The target is a HicA-family toxin of a type II toxin–antitoxin system, from *Helicobacter winghamensis*. The starting design is an 80-residue minibinder.

Target sequence: MQRVSKKAIRNLCESLKLDFIENKAFLKRGGQFIVYKEPQGRMPQYKDALFLSNSLKSIFYFLEAKLKEKLRKETQKEADLYVKQYLQKRAEAKERQKAFKQSKNYQPSFIF

Starting design: DASREYKARRDRAIYRVVYDLLEVRRLIKTGRLRSPFSLEVELGDGSTFRISSDQLAAAANSEEAFDTVFSEFLRAEDAA

The two are predicted to dock like this:
């Protein structure tokens, strides 16, 4: 039973800015289904394929792996930003606490 | 020295918790979450800080909830 559709593959390609082409003339070369980097010119050529297979399932796994890595990198960037902002806020709060301690009505605060 | 080693470990733990919360958020928002029901983080004293499934879901949908979970972790790590 086939769980992979061409629609799912096209959606993945759209998210990754890749192109998906079916060409039965390449069946004997193992490339009925071909993934290209989005074309910069008039027509993609066989030598420019990022991945090719006669199996939609193989195409899907290739694209899913690419999406997973892209999303992992995006998460790393978000984590870097959040931690940087936390450290900046902590430093600013520590300076405010220091200035507050120099006043008469000191009350400790929890700033991390 | 021991003070610098503690601070370096704490900074790595902070980064790891933030990364894990964001990764769970991404998996929930994309509908791809098949991870454990909770997240467990080892504290400096070897004990475990647990972030429940409900807390993870809340943190995925709210910056306030995200910050609250992170603050709870920080309090637990500082007490450890």
């Amino acid at each position: 039973m086939q769980r992979v559709s061409k629609k799912a593959i096209r959606n993945l390609c759209e998210s990754l800015k890749l192109d998906f082409i079916e060409n039965k003339a390449f069946l004997k070369r193992g490339g009925q289904f071909i993934v290209y980097k989005e074309p910069q010119g008039r027509m993609p050529q066989y030598k420019d394929a990022l991945f090719l297979s006669n199996s939609l399932k193989s195409i899907f796994y290739f694209l899913e792996a690419k999406l997973k890595e892209k999303l992992r990198k995006e998460t790393q960037k978000e984590a870097d930003l959040y931690v940087k902002q936390y450290l900046q806020k902590r430093a600013e709060a520590k300076e405010r606490q220091k200035a507050f301690k120099q006043s008469k009505n000191y009350q400790p605060s929890f700033i991390f | 020295d021991a003070s610098r080693e503690y601070k370096a470990r704490r900074d790595r733990a902070i980064y790891r918790v933030v990364y894990d919360l964001l990764e769970v958020r991404r998996l929930i928002k994309t509908g791809r979450l098949r991870s454990p029901f909770s997240l467990e983080v080892e504290l400096g004293d070897g004990s475990t800080f647990r972030i429940s499934s409900d807390q993870l879901a809340a943190a995925a949908n709210s910056e306030e909830a995200f910050d609250t979970v992170f603050s709870e972790f920080l309090r637990a790590e500082d007490a450890a």

Everything here, structures and outcomes alike, is computed; no binding was measured.

In the starting model, the binder's first and third helices lie against a helical surface of the target. From helix 1, Tyr15, Val18, Tyr19 and Leu22 cover target residues between Thr75 and Val83, while Arg26 reaches Leu71 and Thr75. From helix 3, Phe66, Phe70 and Leu74 meet the target's Tyr82 and Tyr86, and Asp67 hydrogen-bonds to Tyr82. In a loop, Arg32 forms a salt bridge with the target's Glu64. One pairing looks awkward: binder Arg10 sits near target Arg90, like charge facing like. Each variant below is compared with the incumbent, the best design so far.

## Variant 1: Arg32→Leu and Asp78→Ser

The first edit replaces the loop arginine that pairs with the target's Glu64. The second falls near the end of helix 3, where Asp78 has no lasting contact with the target. Together they are predicted to be neutral, and the incumbent stays. Leu32 now rests against Glu64 and Leu67, while Ser78 touches nothing. Perhaps the new nonpolar contact makes up for the lost salt bridge.

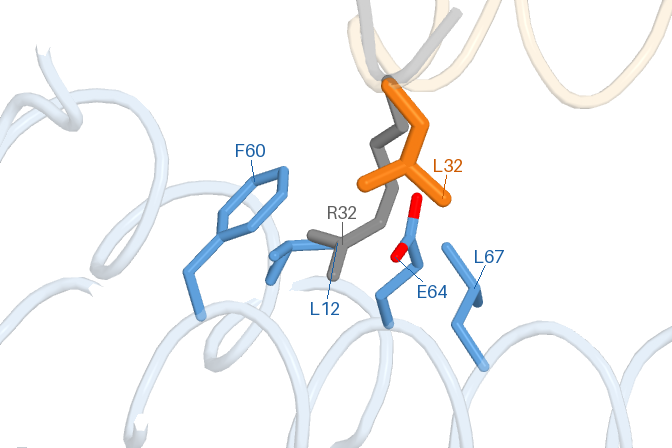
Close-up of Arg32→Leu, with the new side chain orange, the old one gray, and the target's Leu12, Phe60, Glu64 and Leu67 blue. Dashes in these pictures mark polar contacts in a single prediction; the discussion ignores those that don't recur across predictions.

## Variant 2: Tyr19→Glu and Asp67→Glu

Tyr19, on helix 1, lies over the target's Thr75, Gln76 and Ala79. Asp67, on helix 3, hydrogen-bonds to Tyr82. With both edits, the variant falls far behind the incumbent in the prediction and is dropped. The model no longer places the binder reliably, so there are no new contacts to read. A charge in place of Tyr19's aromatic ring may be costly, but this pair cannot say which edit does the harm.

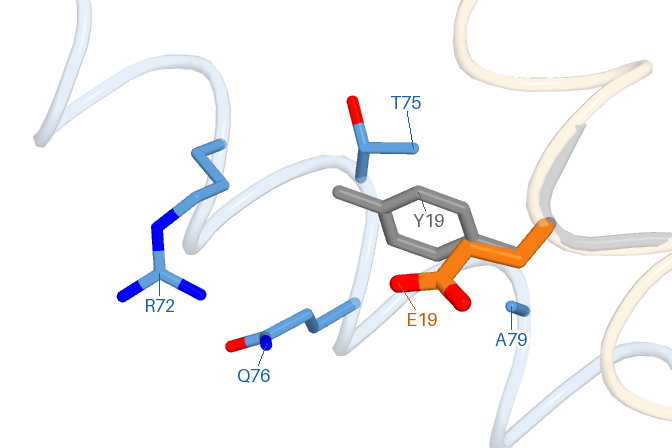
Close-up of Tyr19→Glu, laid onto the earlier design's pose, near the target's Arg72, Thr75, Gln76 and Ala79.

## Variant 3: Asp67→Tyr

Here Asp67, the hydrogen-bonding partner of the target's Tyr82, is edited alone. The result is a much poorer predicted binder, and the incumbent is kept. Again no dependable pose emerges. Tyrosine is far larger than aspartate and carries no charge, so it may not fit in this spot.

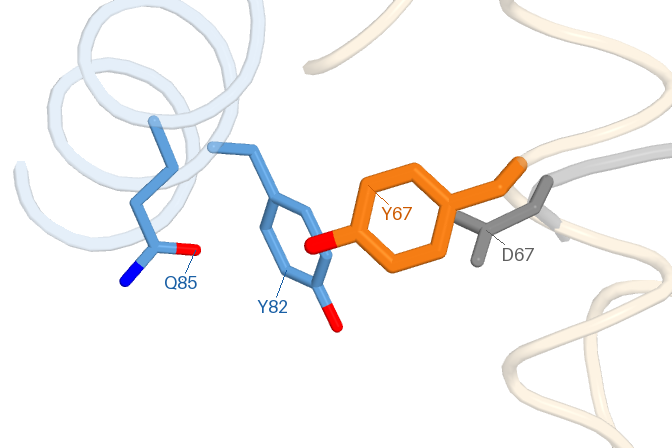
Close-up of Asp67→Tyr, near the target's Tyr82 and Gln85.

## Variant 4: Asp78→Glu

Asp78 makes no lasting contact, and this edit lengthens its side chain while keeping the negative charge. It is predicted to be neutral, and the incumbent is unchanged. Glu78 also stays clear of the target, which fits the lack of effect.

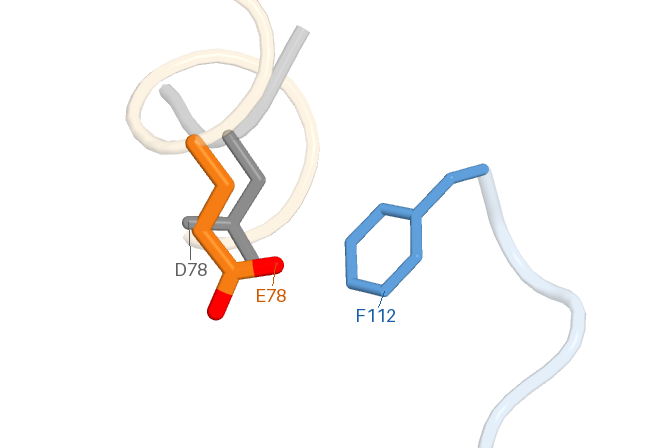
Close-up of Asp78→Glu, with the target's Phe112 drawn.

## Variant 5: Tyr19→Leu and Asp67→Glu

Position 19 now receives a nonpolar side chain, while Asp67, bonded to Tyr82, again becomes glutamate. This variant comes out level with the incumbent, which remains in place. Leu19 keeps all three of tyrosine's neighbors, Thr75, Gln76 and Ala79, although Glu67 only grazes Tyr82. Since Asp67→Glu is tolerated in this pair, the charge at position 19 becomes the likelier cause of Variant 2's collapse.

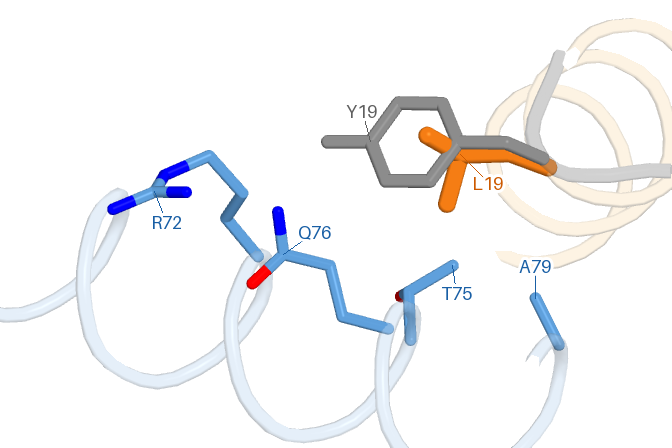
Close-up of Tyr19→Leu, near the target's Arg72, Thr75, Gln76 and Ala79.

## Variant 6: Tyr15→His and Leu22→Glu

Both edits fall on helix 1. Tyr15 lies against the target's Ala79, Asp80 and Val83, and Leu22 against Glu78 and Ala79. The pair is predicted to be strongly deleterious, and the incumbent stands. The binder's placement is no longer reliable. Glu22 would bring negative charge near the target's Glu78, and His15 is smaller and more polar than tyrosine; either could hurt, and the two are not separated.

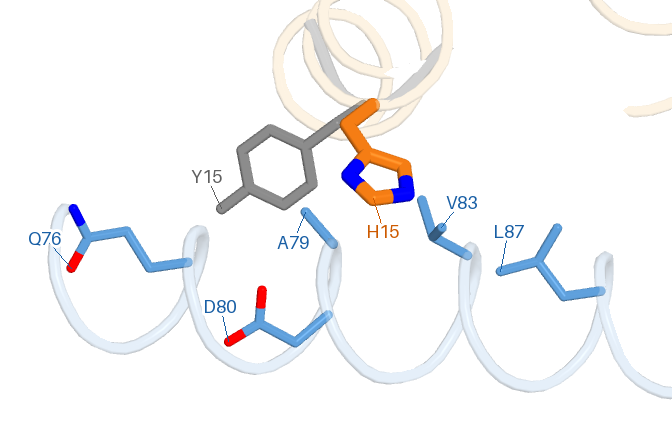
Close-up of Tyr15→His, laid onto the earlier design's pose, near the target's Gln76, Ala79, Asp80, Val83 and Leu87.

## Variant 7: Lys7→Glu

Lys7 is near the start of helix 1 and has no lasting contact with the target. Reversing its charge is predicted to boost binding, and the variant becomes the incumbent. Yet Glu7 touches nothing either, so the contacts do not explain the gain.

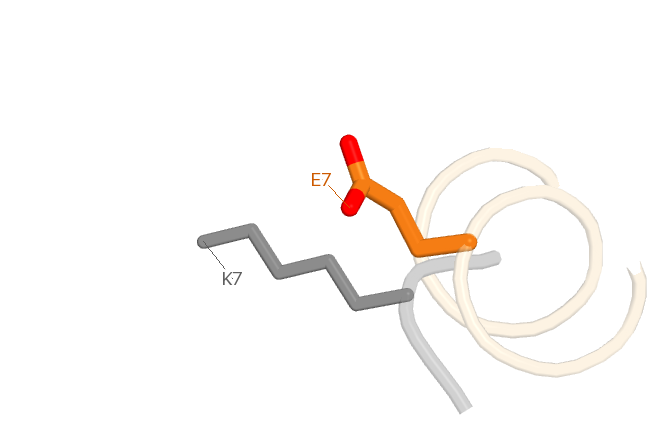
Close-up of Lys7→Glu, with no target residue close enough to be drawn.

## Variant 8: Phe70→Pro

Phe70, on helix 3, sits against two target aromatics, Tyr82 and Tyr86. Replacing it with proline is predicted to diminish binding severely, so the incumbent holds. No trustworthy pose remains. The edit removes an aromatic ring, and proline also tends to disrupt helices; either could be responsible.

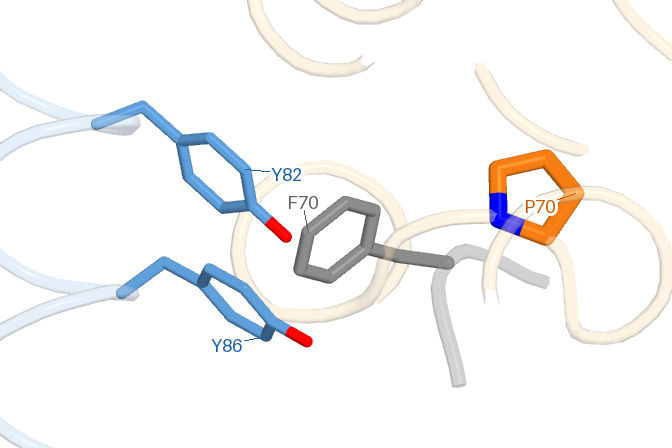
Close-up of Phe70→Pro, near the target's Tyr82 and Tyr86.

## Variant 9: Glu23→Tyr

Glu23, on helix 1, only brushes the target's Thr75. Exchanging it for tyrosine gives a better predicted binder, which becomes the new incumbent. Tyr23 lies against both Leu71 and Thr75, and neighboring Arg26 gains contact with Glu74. The likely reason is that a large aromatic side chain covers more of this surface than glutamate did.

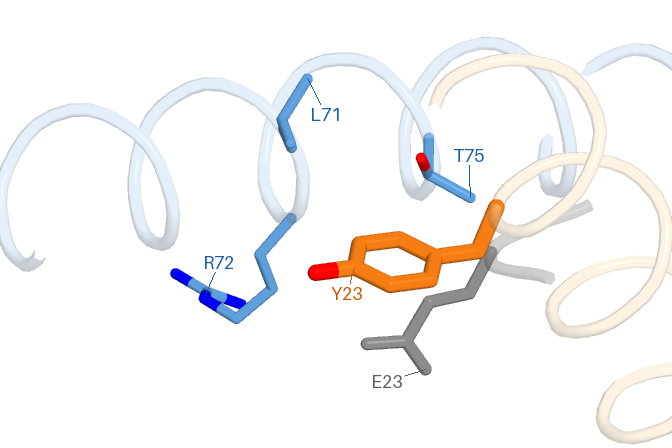
Close-up of Glu23→Tyr, near the target's Leu71, Arg72 and Thr75.

## Variant 10: Asp78→Glu

This edit returns in the new background, where Asp78 still has no lasting contact. It is predicted to be neutral once more, and the incumbent is retained. Glu78 remains away from the target, as before.

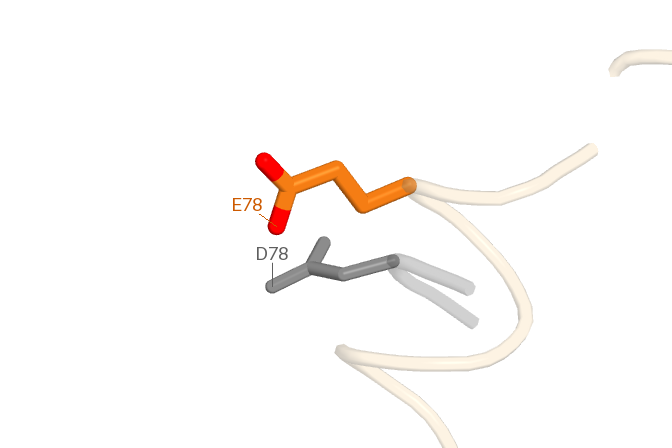
Close-up of Asp78→Glu, with no target residue close enough to be drawn.

## Variant 11: Glu7→Trp and Arg26→His

Glu7 touches nothing on the target. Arg26 lies along Glu74 and forms salt bridges with Glu74 and Glu78. The double edit neither gains nor loses in the prediction, so the incumbent continues. Trp7 is also free of contacts, while His26 rests on Thr75 and hydrogen-bonds to Glu78. That remaining polar link may soften the loss of the salt bridges.

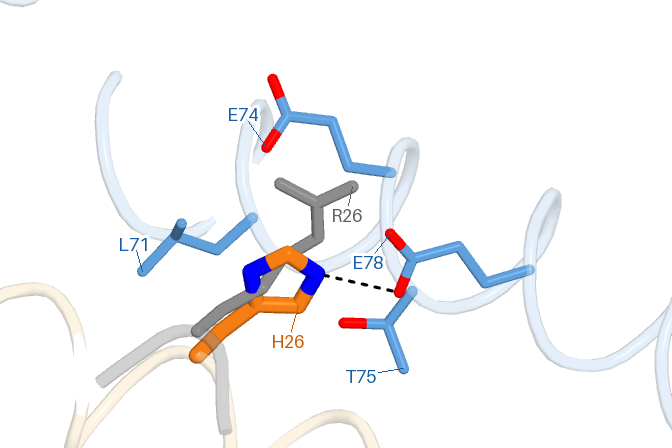
Close-up of Arg26→His, near the target's Leu71, Glu74, Thr75 and Glu78.

## Variant 12: Arg32→Leu and Arg34→Tyr

Both edits are in the loop after helix 1. In the incumbent's model, Arg32 lies against the target's Leu67, and Arg34 has no lasting contact. The variant comes out ahead in the prediction and takes over as the incumbent. Leu32 meets Leu67 and Lys68, while Tyr34 reaches Met1, Gln2 and Glu64, with a hydrogen bond to Glu64. Arg32→Leu was neutral alongside Asp78→Ser in Variant 1, which hints that Tyr34 matters more here, but neither edit was tested alone.

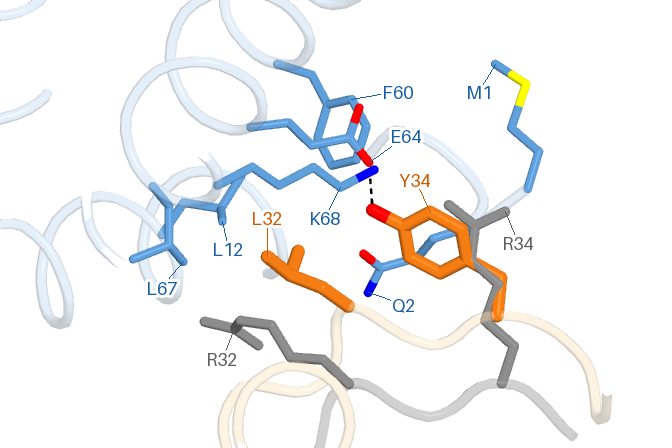
Close-up of Arg32→Leu and Arg34→Tyr, near the target's Met1, Gln2, Leu12, Phe60, Glu64, Leu67 and Lys68.

## Variant 13: Tyr23→Arg and Phe70→Ile

Tyr23 now covers the target's Leu71, Arg72 and Thr75, and Phe70 still sits against Tyr82 and Tyr86. Changing both yields a far poorer predicted binder, and the incumbent survives. Arg23 only skims Thr75, and Ile70 only skims Tyr82. Both edits give up aromatic contact, and Arg23 also puts positive charge near the target's Arg72, but their shares of the loss cannot be told apart here.

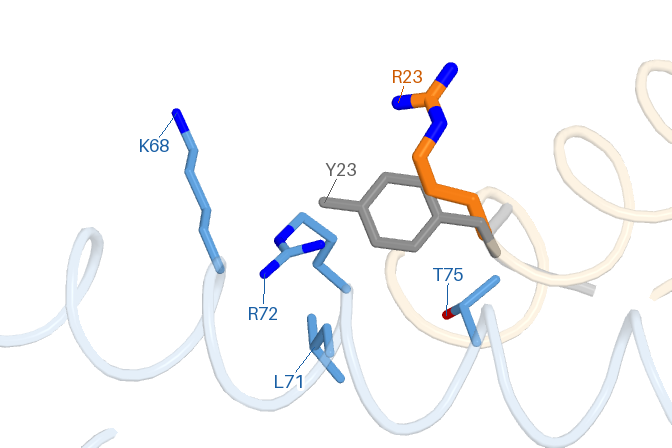
Close-up of Tyr23→Arg, near the target's Lys68, Leu71, Arg72 and Thr75.

## Variant 14: Arg25→Lys and Leu74→Val

Arg25, on helix 1, barely reaches the target's Glu78; Leu74, on helix 3, rests on Tyr86. The two conservative edits are predicted to be neutral, leaving the incumbent in place. Lys25 loses its faint contact, but Val74 still rests on Tyr86, so a somewhat smaller nonpolar side chain seems to be enough there.

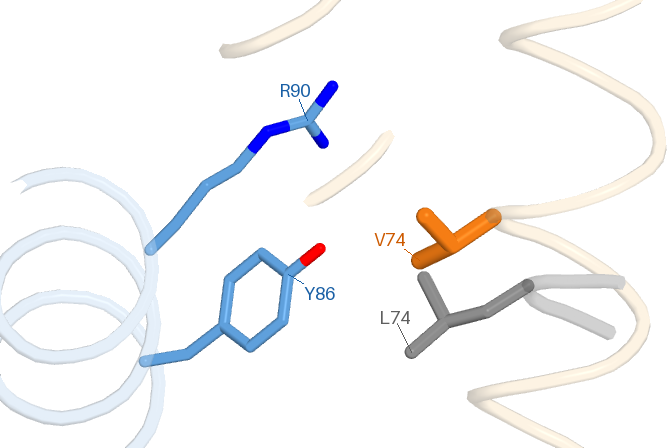
Close-up of Leu74→Val, near the target's Tyr86 and Arg90.

## Variant 15: Arg26→Gln

Arg26 lies against Leu71 and Glu74 and forms salt bridges with Glu74 and Glu78. Even so, swapping it for uncharged glutamine makes no real difference to predicted binding, and the incumbent is kept. Gln26 holds on to Leu71 alone. The salt bridges therefore seem to add little, perhaps because they are exposed to water.

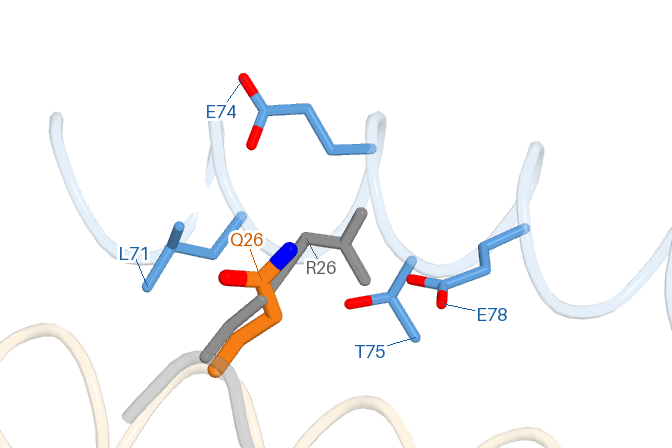
Close-up of Arg26→Gln, near the target's Leu71, Glu74, Thr75 and Glu78.

## Variant 16: Phe70→Asp

The ring between Tyr82 and Tyr86 is now replaced by a small, charged side chain. The edit is predicted to be highly deleterious, and the incumbent remains. Asp70 does hydrogen-bond to Tyr86, but contact with Tyr82 is gone, as are Asp67's hydrogen bond and Leu74's contact with Tyr86. One new polar bond apparently cannot replace the lost aromatic contact.

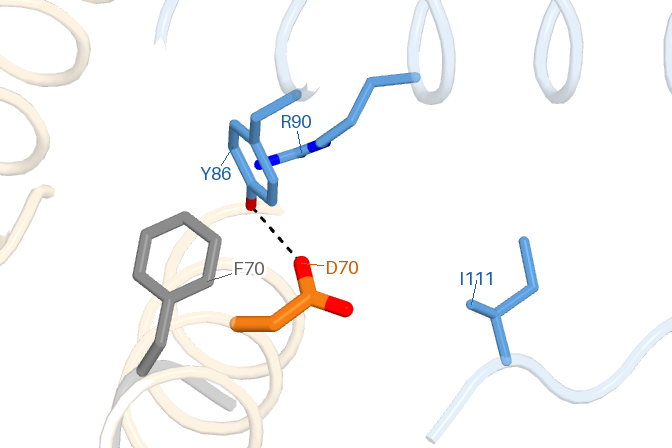
Close-up of Phe70→Asp, with the old binder laid onto the new pose, near the target's Tyr86, Arg90 and Ile111.

## Variant 17: Tyr23→Arg

This time the edit at Tyr23, which covers Leu71, Arg72 and Thr75, is made alone. It comes out plainly behind in the prediction, and the incumbent stays. Arg23 barely meets Thr75, and the loop contacts of Leu32 with Lys68 and Tyr34 with Glu64 weaken too. Lost aromatic cover and like charge near Arg72 are plausible reasons.

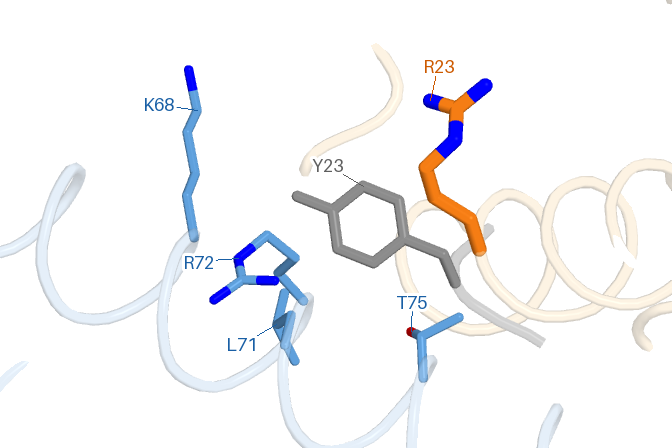
Close-up of Tyr23→Arg, near the target's Lys68, Leu71, Arg72 and Thr75.

## The final design

The last incumbent is the overall best, and a far better predicted binder than the starting design. It carries Lys7→Glu, Glu23→Tyr, Arg32→Leu and Arg34→Tyr.

Final design: DASREYEARRDRAIYRVVYDLLYVRRLIKTGLLYSPFSLEVELGDGSTFRISSDQLAAAANSEEAFDTVFSEFLRAEDAA

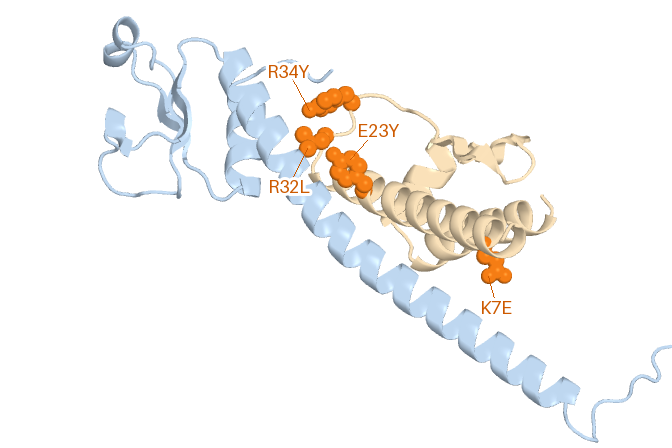
The whole final complex, with the target pale blue, the binder pale orange, and the side chains that differ from the start shown as orange spheres.

## What this target wants from a binder

The predictions favor a largely nonpolar and aromatic face on helices 1 and 3. Position 70 is the clearest case: it wants phenylalanine against the target's Tyr82 and Tyr86. Proline and aspartate each fail badly there, and isoleucine fails in a pair. Position 23 favors tyrosine over glutamate or arginine, and position 19 accepts tyrosine or leucine but probably not glutamate. Tyr15 and Leu22 are best left alone, though they were only changed together.

Position 67 favors a small acidic residue: tyrosine fails, while glutamate passes when paired with Leu19. Position 74 appears to need only a modest nonpolar side chain. In the loop, leucine at 32 and tyrosine at 34 are favored as a pair. Position 26 is forgiving despite its salt bridges, and position 78 is indifferent to the edits tried. Glutamate at position 7 helps for reasons the contacts do not show.

Above all, the predictions advise against putting charge where a nonpolar or aromatic side chain covers the target, even when a new hydrogen bond comes with it.